The binder covers a surface of RsbW, a serine/threonine-protein kinase from Cyanophyceae, where an exposed strand runs between a helix and a group of loops. The binder is a nanobody, and it meets this surface with CDR3, CDR2 and part of its framework.

Target sequence: MEGDRAVGKRQSRLTVASDLSLMIQIQRWFEEFCLQQPRLSHWSDNRLYCLKLAIAEGFSNAVRHAHRHRPPDTPIEIQLSLECDRLEIRIWDFGQPFNPEQIPEPEPGTLRLGGYGWFLLRRLCDRVTYRRNADGRNCLLLEHAIETPSDSLSSN

Starting nanobody: EVQLVESGGGLVQPGRSLTLSCAASGFTVSSNNFGWYRQAPGKQRELVAAILGSSPNYADSVKGRFTISRDNAKNSIYLQMNSLRPEDTALYYCARLPTVSSGSGNEVWGQGTQVTVSS

Structure prediction before any mutation:
């Protein structure tokens, strides 16, 4: 499981084709990573479910929007990093430069009438950013605190 | 033991070419995905090129100048770098890229090979 050059248990990386059929396997990979972390053992099933939904939405955006004019073998890289105070999820795509803050809200009748992909992510995660990297890829960064400010979670 | 070993780096003048090699041992390249990454001093590591199956992909800064390829007979991955520029100066790493399919191995990184482009 851990080799001399393996990233420690606090980090994991996956590279997949631009293929929505891989969604369930990506969510299982994410869930297994989280379950292996003692520092996340206090997370409720609902907290984990919300983050599984966030990673699914981020992956779907990369496939359906960023890569809509790219070949199906175009890679999407997903990185998980458990930092000192937060979980970081990075989803790298090969889409064109894009600023999500400049996109108008969807009109009624779109596939996401009850929420925009960007707005949904911001409800599910403490911080969401999407930036063009120096290597010419875009990176969606999702951040969520390990500790929730809650006396009931802290007392348990 | 599973290893990747890079070679072929060096000092070259701008406009020249280099070929980097990445030799795999302990597994076959034909059933795995790979990327070349680079890291300049004080900068974050960045993707240069990736090959999934038969499909190569490139960072914008190197598209048209660099070519990633797979040689199953030599169990190696290559990066052909043409029209080199000073901003290509970096430590270059080869990596095996794990995926969700059964039989995919873990992430593996080489030790890196230095490329320096200067007049």
């Amino acid at each position: 499981m851990e080799g001399d050059r393996a990233v420690g248990k606090r980090q994991s990386r996956l590279t997949v084709a631009s293929d929505l059929s891989l969604m369930i396997q990506i969510q299982r990979w994410f869930e297994e990573f989280c379950l292996q972390q003692p520092r996340l053992s206090h997370w409720s099933d609902n907290r984990l479910y919300c983050l599984k939904l966030a990673i699914a939405e981020g992956f779907s955006n990369a496939v359906r929007h960023a890569h809509r004019h790219r070949p199906p073998d175009t890679p999407i890289e997903i990185q998980l990093s458990l930092e000192c105070d937060r979980l970081e999820i990075r989803i790298w795509d090969f889409g064109q430069p894009f600023n999500p803050e400049q996109i108008p809200e969807p009109e009624p009748g779109t596939l996401r009438l009850g929420g925009y992909g960007w707005f949904l992510l911001r409800r599910l995660c403490d911080r969401v950013t999407y930036r063009r990297n120096a290597d010419g890829r875009n990176c969606l960064l999702l951040e969520h605190a390990i500790e929730t400010p809650s006396d009931s979670l802290s007392s348990n | 033991e599973v290893q990747l070993v890079e070679s072929g780096g060096g000092l070259v003048q701008p406009g020249r070419s280099l070929t980097l090699s990445c030799a795999a041992s302990g597994f076959t390249v034909s059933s795995n995905n790979f990327g070349w990454y680079r890291q300049a001093p004080g900068k974050q590591r960045e993707l240069v090129a990736a090959i999934l199956g038969s499909s190569p992909n490139y960072a914008d800064s190197v598209k048209g100048r660099f070519t990633i390829s797979r040689d199953n007979a030599k169990n190696s991955i290559y990066l052909q770098m043409n029209s080199l520029r000073p901003e290509d100066t970096a430590l270059y790493y080869c990596a095996r890229l794990p995926t969700v399919s059964s039989g995919s191995g873990n992430e593996v990184w080489g030790q890196g090979t230095q490329v320096t482009v200067s007049s």

The structures are computed, so every effect on binding is a prediction rather than a measurement. Residues are numbered sequentially along each chain, not by an antibody scheme. Each mutant is made from and compared with the current lead, initially the starting nanobody.

The first mutant is Thr99→Ala/Val100→Ile, in CDR3. Thr99 hydrogen-bonds to the backbone of target Thr15, and Val100 sits among target Leu14, Leu22, Gln25 and Ile26. Grafting the pair onto the current lead is predicted to loosen its grip. No reliable pose emerges, so the cause is uncertain: alanine lacks the bonding hydroxyl, and isoleucine may crowd the valine site.

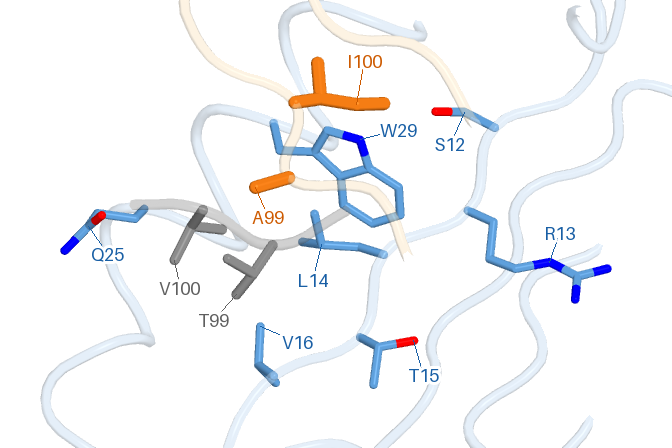
Thr99→Ala/Val100→Ile laid onto the earlier pose, with old side chains gray, new ones orange and target residues, including Leu14, Thr15 and Gln25, blue. Here and below, any dashes link polar atoms that lie close in one sampled model; the text counts only contacts that most of the models share.

Pro98→Lys/Asn106→Asp also alters CDR3. Pro98 shares a backbone hydrogen bond with target Thr15, while Asn106 has no steady partner. Predicted binding improves, and both mutations are carried forward. Lys98 keeps the backbone bond and adds packing against target Leu14, whereas Asp106 makes no consistent contact in this model. The long aliphatic stem of lysine may supply the gain, although neither mutation is tested alone.

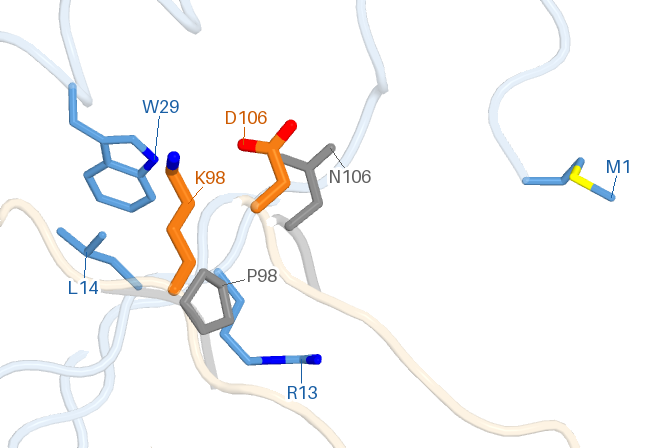
Pro98→Lys/Asn106→Asp with target Arg13, Leu14 and Trp29.

Lys98→Ile replaces the lysine that now lies against target Leu14 and pairs with the Thr15 backbone. Modelled binding under this mutation is severely impaired, and the nanobody cannot be placed with confidence. Since both proline and lysine are accommodated, the difficulty may be isoleucine's β-branch, which puts bulk close to the main chain.

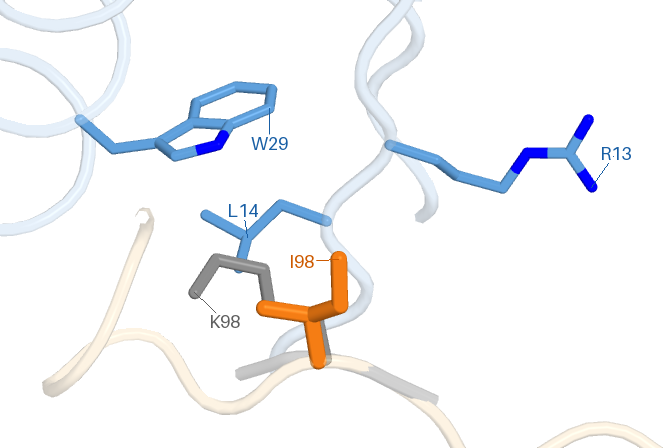
Lys98→Ile beside target Arg13, Leu14 and Trp29.

Leu97→Ile changes the neighbouring CDR3 residue, which rests on target Thr15. It likely makes the nanobody a much looser binder than the current lead. There is no dependable pose to inspect, but the two side chains are isomers, which suggests that shape matters here beyond hydrophobicity.

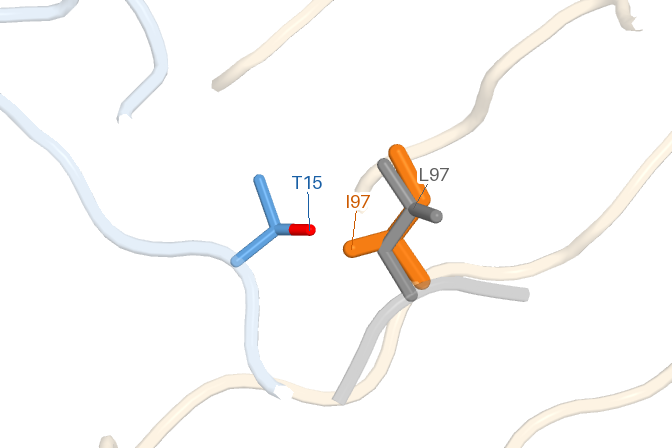
Leu97→Ile next to target Thr15.

Leu97→Asn/Ser101→Leu exchanges that same leucine on target Thr15, along with a serine that grazes target Gln25. The pair is computed to reduce affinity sharply, and the geometry of the complex is unresolved. A polar amide may be a poor substitute for leucine's packing, though the added bulk at position 101 could also contribute.

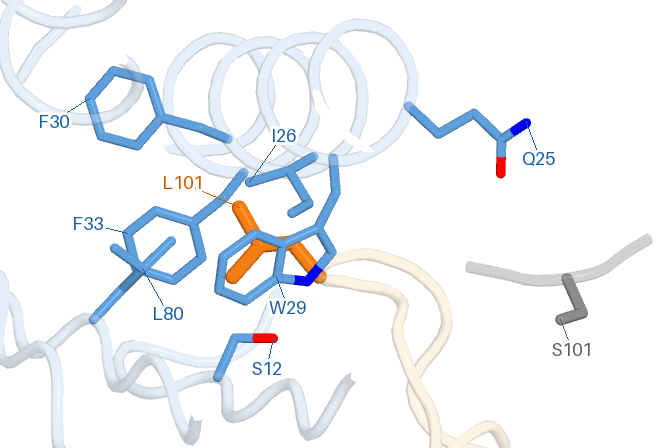
Ser101→Leu superposed on the earlier pose, near target Gln25, Ile26 and Trp29.

In Ser54→Gly/Glu107→Gly, the CDR2 serine has no stable contact, whereas the CDR3 glutamate forms a salt bridge with target Arg13. Introducing both glycines greatly weakens the predicted grip. The model gives no trustworthy arrangement. Loss of the charge pair is a plausible cause, as is the greater flexibility that glycine brings to each loop.

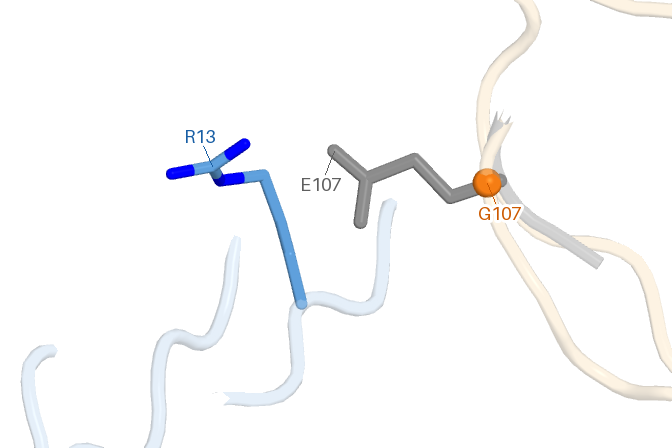
Glu107→Gly laid onto the earlier pose, with target Arg13.

Ser101→Asn/Glu107→Tyr alters the light contact with target Gln25 and the salt bridge to target Arg13. The computed consequence is much worse binding, with no well-defined pose. Tyrosine can stack against arginine but cannot balance its charge, which may explain the loss, although the asparagine's share is unknown.

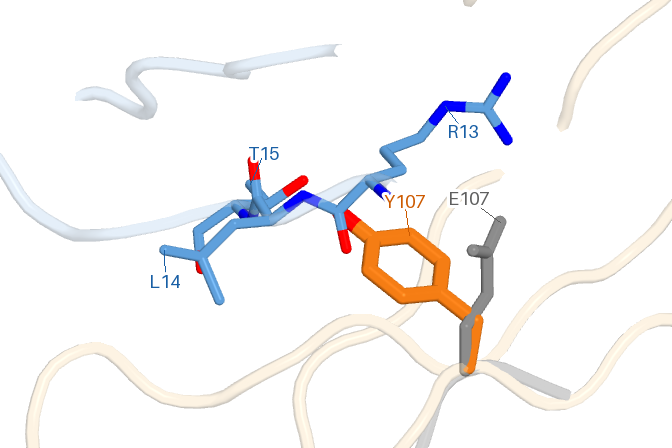
Glu107→Tyr on the earlier pose, alongside target Arg13, Leu14 and Thr15.

Leu52→Lys moves to CDR2, where the leucine of the current lead packs against target Ala17 and Pro75. Binding is predicted to be strongly impaired. The new contacts cannot be assigned, but a charged amine would presumably be costly to bury against these nonpolar side chains.

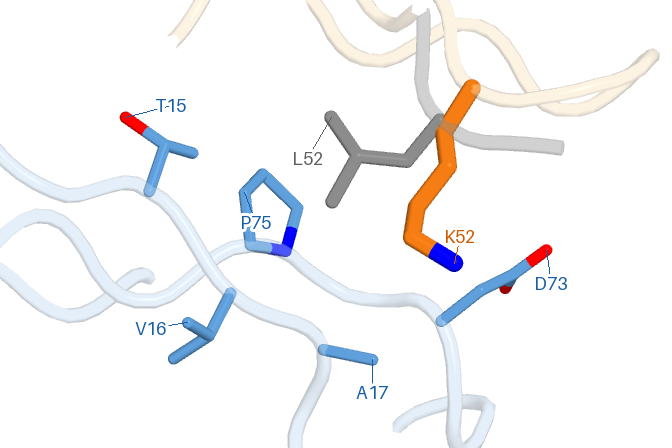
Leu52→Lys overlaid on the earlier pose, near target Thr15, Ala17 and Pro75.

Asn57→Gly removes a CDR2 side chain that hydrogen-bonds to target Arg70 and lies against Pro75 and Phe94. The mutant is expected to be a far looser binder. Gly57 only brushes the two rings. Elsewhere, binder Ala50 and Leu52 gain packing on target Pro75 and Val16, respectively, and binder Tyr37 loses its hydrogen bond to target Glu77. The added packing apparently cannot make up for the missing side chain.

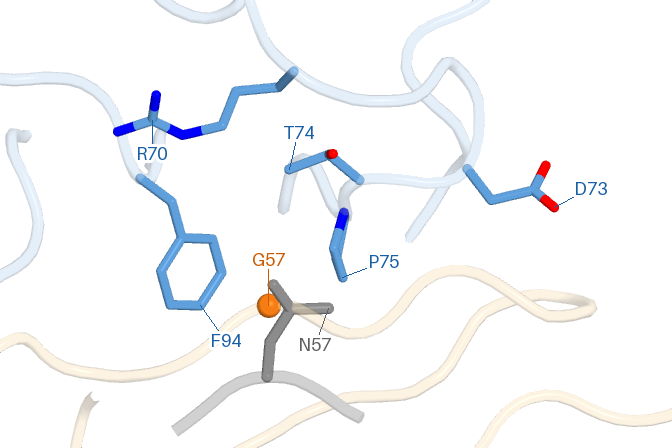
Asn57→Gly with target Arg70, Pro75 and Phe94.

Tyr58→Met/Glu107→Ile replaces a CDR2 tyrosine at the edge of target Phe94 and the glutamate paired with target Arg13. Modelled affinity falls steeply. Met58 remains marginal and Ile107 scarcely reaches the arginine. Binder Asn57 loses its packing on Phe94, and binder contacts with target Asp135 shift from Ala59 and Asp60 to Ser61. The missing salt bridge is the simplest explanation, though these rearrangements may matter too.

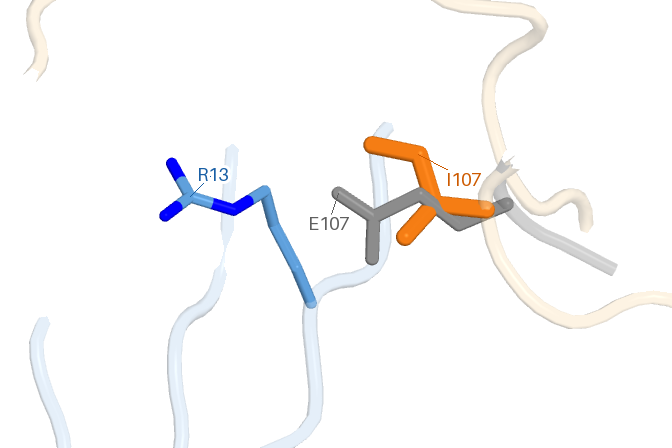
Glu107→Ile beside target Arg13.

Asn57→Trp revisits the asparagine that touches target Arg70, Pro75 and Phe94. Grafting it onto the current lead greatly strengthens the predicted grip, and it is retained alongside Lys98 and Asp106. The indole spreads across target Asp73, Thr74, Pro75 and Phe94. The hydrogen bond to Arg70 disappears, but that arginine now forms a salt bridge with binder Asp60.

Other framework contacts adjust as well. Binder Gln44 hydrogen-bonds to target Asn133, binder Leu47 moves from target Arg137 to Pro75, and binder Glu46 no longer lies near the like charge of target Asp135. Broad ring packing and better charge pairing probably outweigh the loss of the bond between binder Tyr37 and target Glu77.

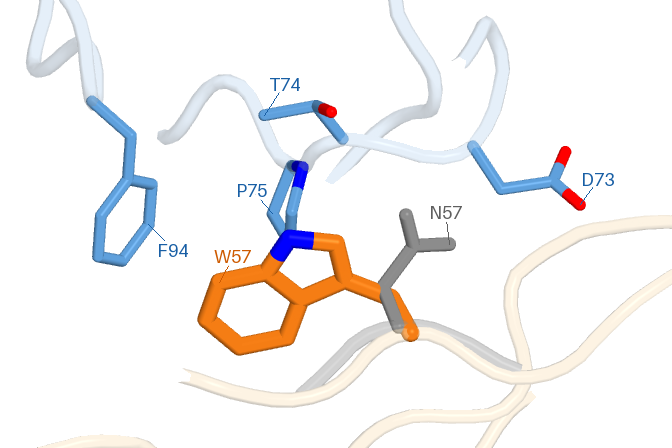
Asn57→Trp, with the old binder laid onto the new pose, against target Asp73, Thr74, Pro75 and Phe94.

Val100→Leu/Glu107→Ala alters the valine lodged among target Leu14, Leu22, Gln25 and Ile26, together with the partner of target Arg13. Computed binding worsens markedly. Leu100 keeps the valine's contacts and adds target Val16, but Ala107 makes no steady contact, and binder Lys98 loses its backbone bond to target Thr15. The larger residue may lever CDR3 off the strand, an effect inseparable here from the lost salt bridge.

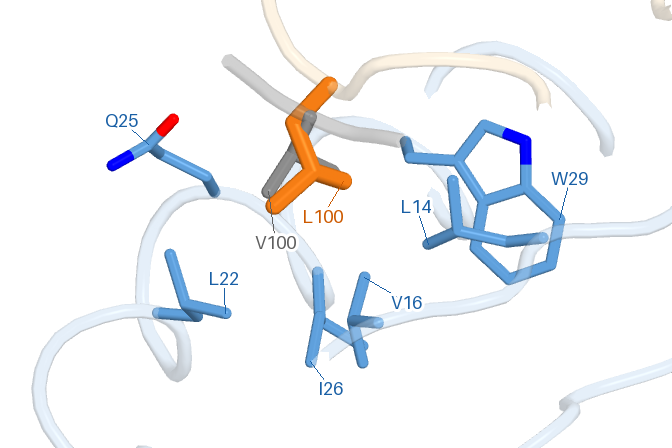
Val100→Leu among target Leu14, Val16, Leu22, Gln25 and Ile26.

Ser101→Gly trims the serine that skims target Gln25. Predicted binding is essentially preserved, and the current lead keeps its serine. The Gly101 backbone hydrogen-bonds to Gln25, so either this peripheral contact counts for little or added flexibility offsets it.

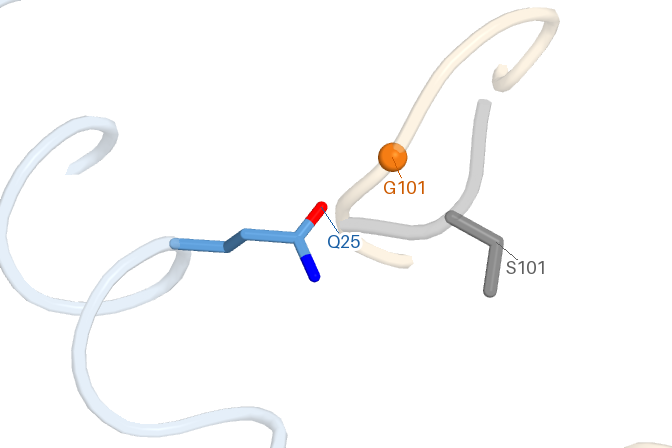
Ser101→Gly next to target Gln25.

Trp57→Tyr substitutes another aromatic for the indole covering target Asp73, Thr74, Pro75 and Phe94. The nanobody is predicted to become a much looser binder. Tyrosine keeps the other contacts but loses Phe94. The framework partly reverts: Gln44 and Leu47 release target Asn133 and Pro75, Glu46 again approaches target Asp135, and Tyr37 regains target Glu77. Aromatic character alone thus seems insufficient without the breadth of the fused rings.

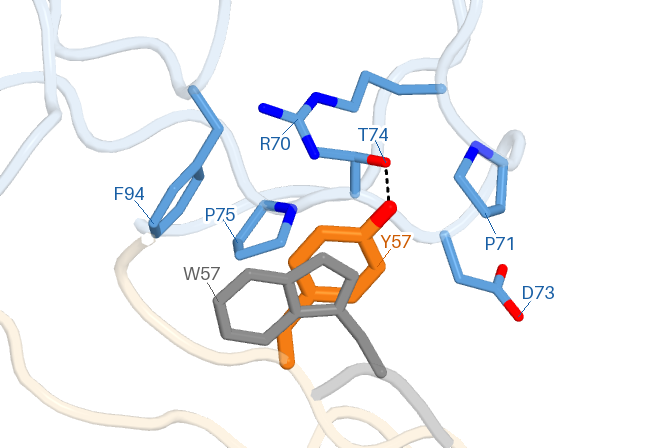
Trp57→Tyr with target Asp73, Thr74, Pro75 and Phe94.

Lys98→Val/Thr99→Tyr changes adjacent CDR3 residues. Lys98 engages target Leu14 and the Thr15 backbone, while Thr99 now only grazes target Leu14, Thr15 and Val16. The pair causes a large drop in computed affinity and leaves no credible pose. Valine is β-branched, like the isoleucine tried at position 98, but the bulky tyrosine could equally disturb the fit along the strand.

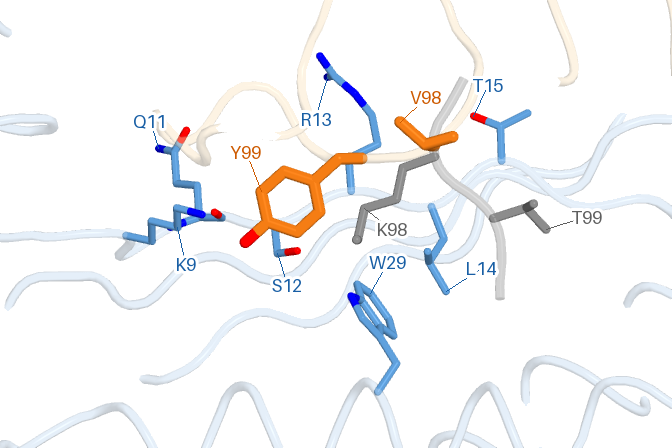
Lys98→Val/Thr99→Tyr placed on the earlier pose, near target Arg13, Leu14, Thr15 and Trp29.

Gly53→Ser/Val100→Tyr replaces a CDR2 glycine with no regular contact and the valine seated between target Leu14 and the helix. Together they substantially loosen the modelled grip. Ser53 hydrogen-bonds to target Asp73, and both Tyr100 and binder Leu52 reach target Val16. However, Tyr100 misses target Ile26, and the backbone bond from binder Lys98 to target Thr15 is lost, as it is in the Leu100 mutant. This recurrence suggests that bulk at position 100 displaces the loop.

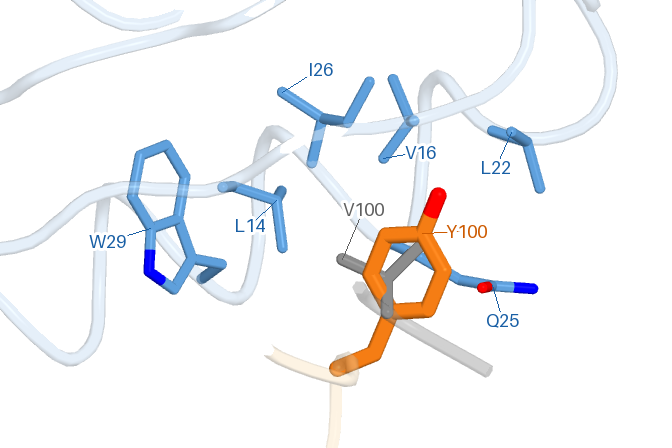
Val100→Tyr among target Leu14, Val16, Leu22, Gln25 and Ile26.

Glu107→Arg reverses the charge of the residue bridged to target Arg13. Predicted binding is heavily impaired, and no pose can be trusted. Repulsion probably replaces attraction. This single mutation isolates position 107 and agrees with the losses in every double mutant that lacks the glutamate.

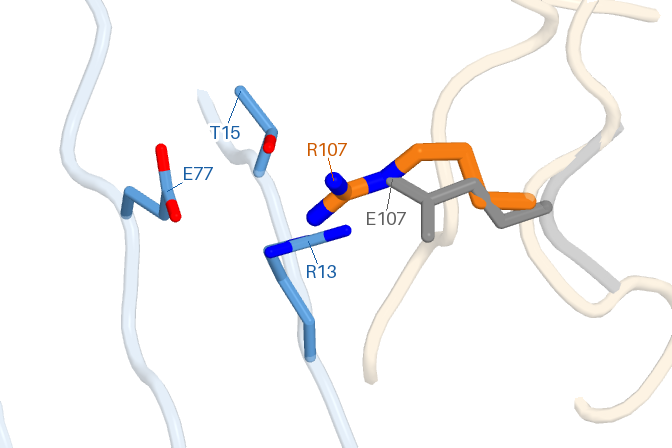
Glu107→Arg laid onto the earlier pose, with target Arg13, Thr15 and Glu77.

The best design overall is Asn57→Trp/Pro98→Lys/Asn106→Asp, which is predicted to bind far better than the starting nanobody. Its interface is modelled with confidence, and in this complex binder Asp106 forms a salt bridge with target Lys9.

Final nanobody: EVQLVESGGGLVQPGRSLTLSCAASGFTVSSNNFGWYRQAPGKQRELVAAILGSSPWYADSVKGRFTISRDNAKNSIYLQMNSLRPEDTALYYCARLKTVSSGSGDEVWGQGTQVTVSS

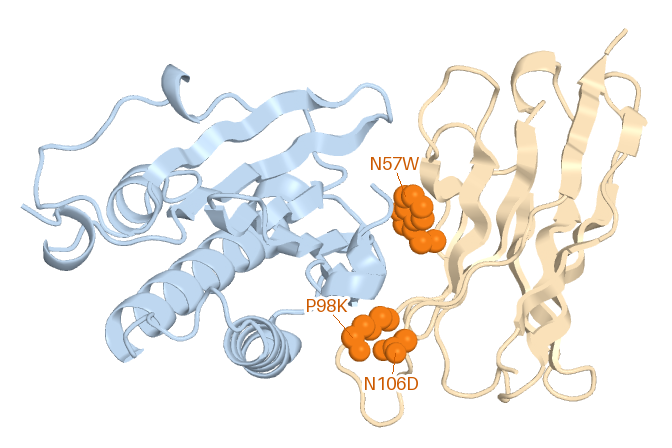
The whole final complex, with the target pale blue, the binder pale orange and the side chains that differ from the start as orange spheres.

Against this target, the predictions favor a binder anchored on both the loops and the strand. On the loops, they favor tryptophan at binder position 57, broad enough to span target Asp73, Thr74, Pro75 and Phe94, with nonpolar Leu52 beside it. Along the strand, they favor binder Leu97 against target Thr15, Lys98 lying on target Leu14 with its backbone bond intact, and acidic Glu107 opposite target Arg13. A compact valine at position 100 and a second acid at 106 also appear suitable, though the evidence comes only from paired mutations, and position 101 accepts serine or glycine. The changes to avoid are glycine or tyrosine at 57, a positive charge at 52, β-branching at 97 or 98, removal or reversal of the charge at 107 and, more tentatively, added bulk at 100.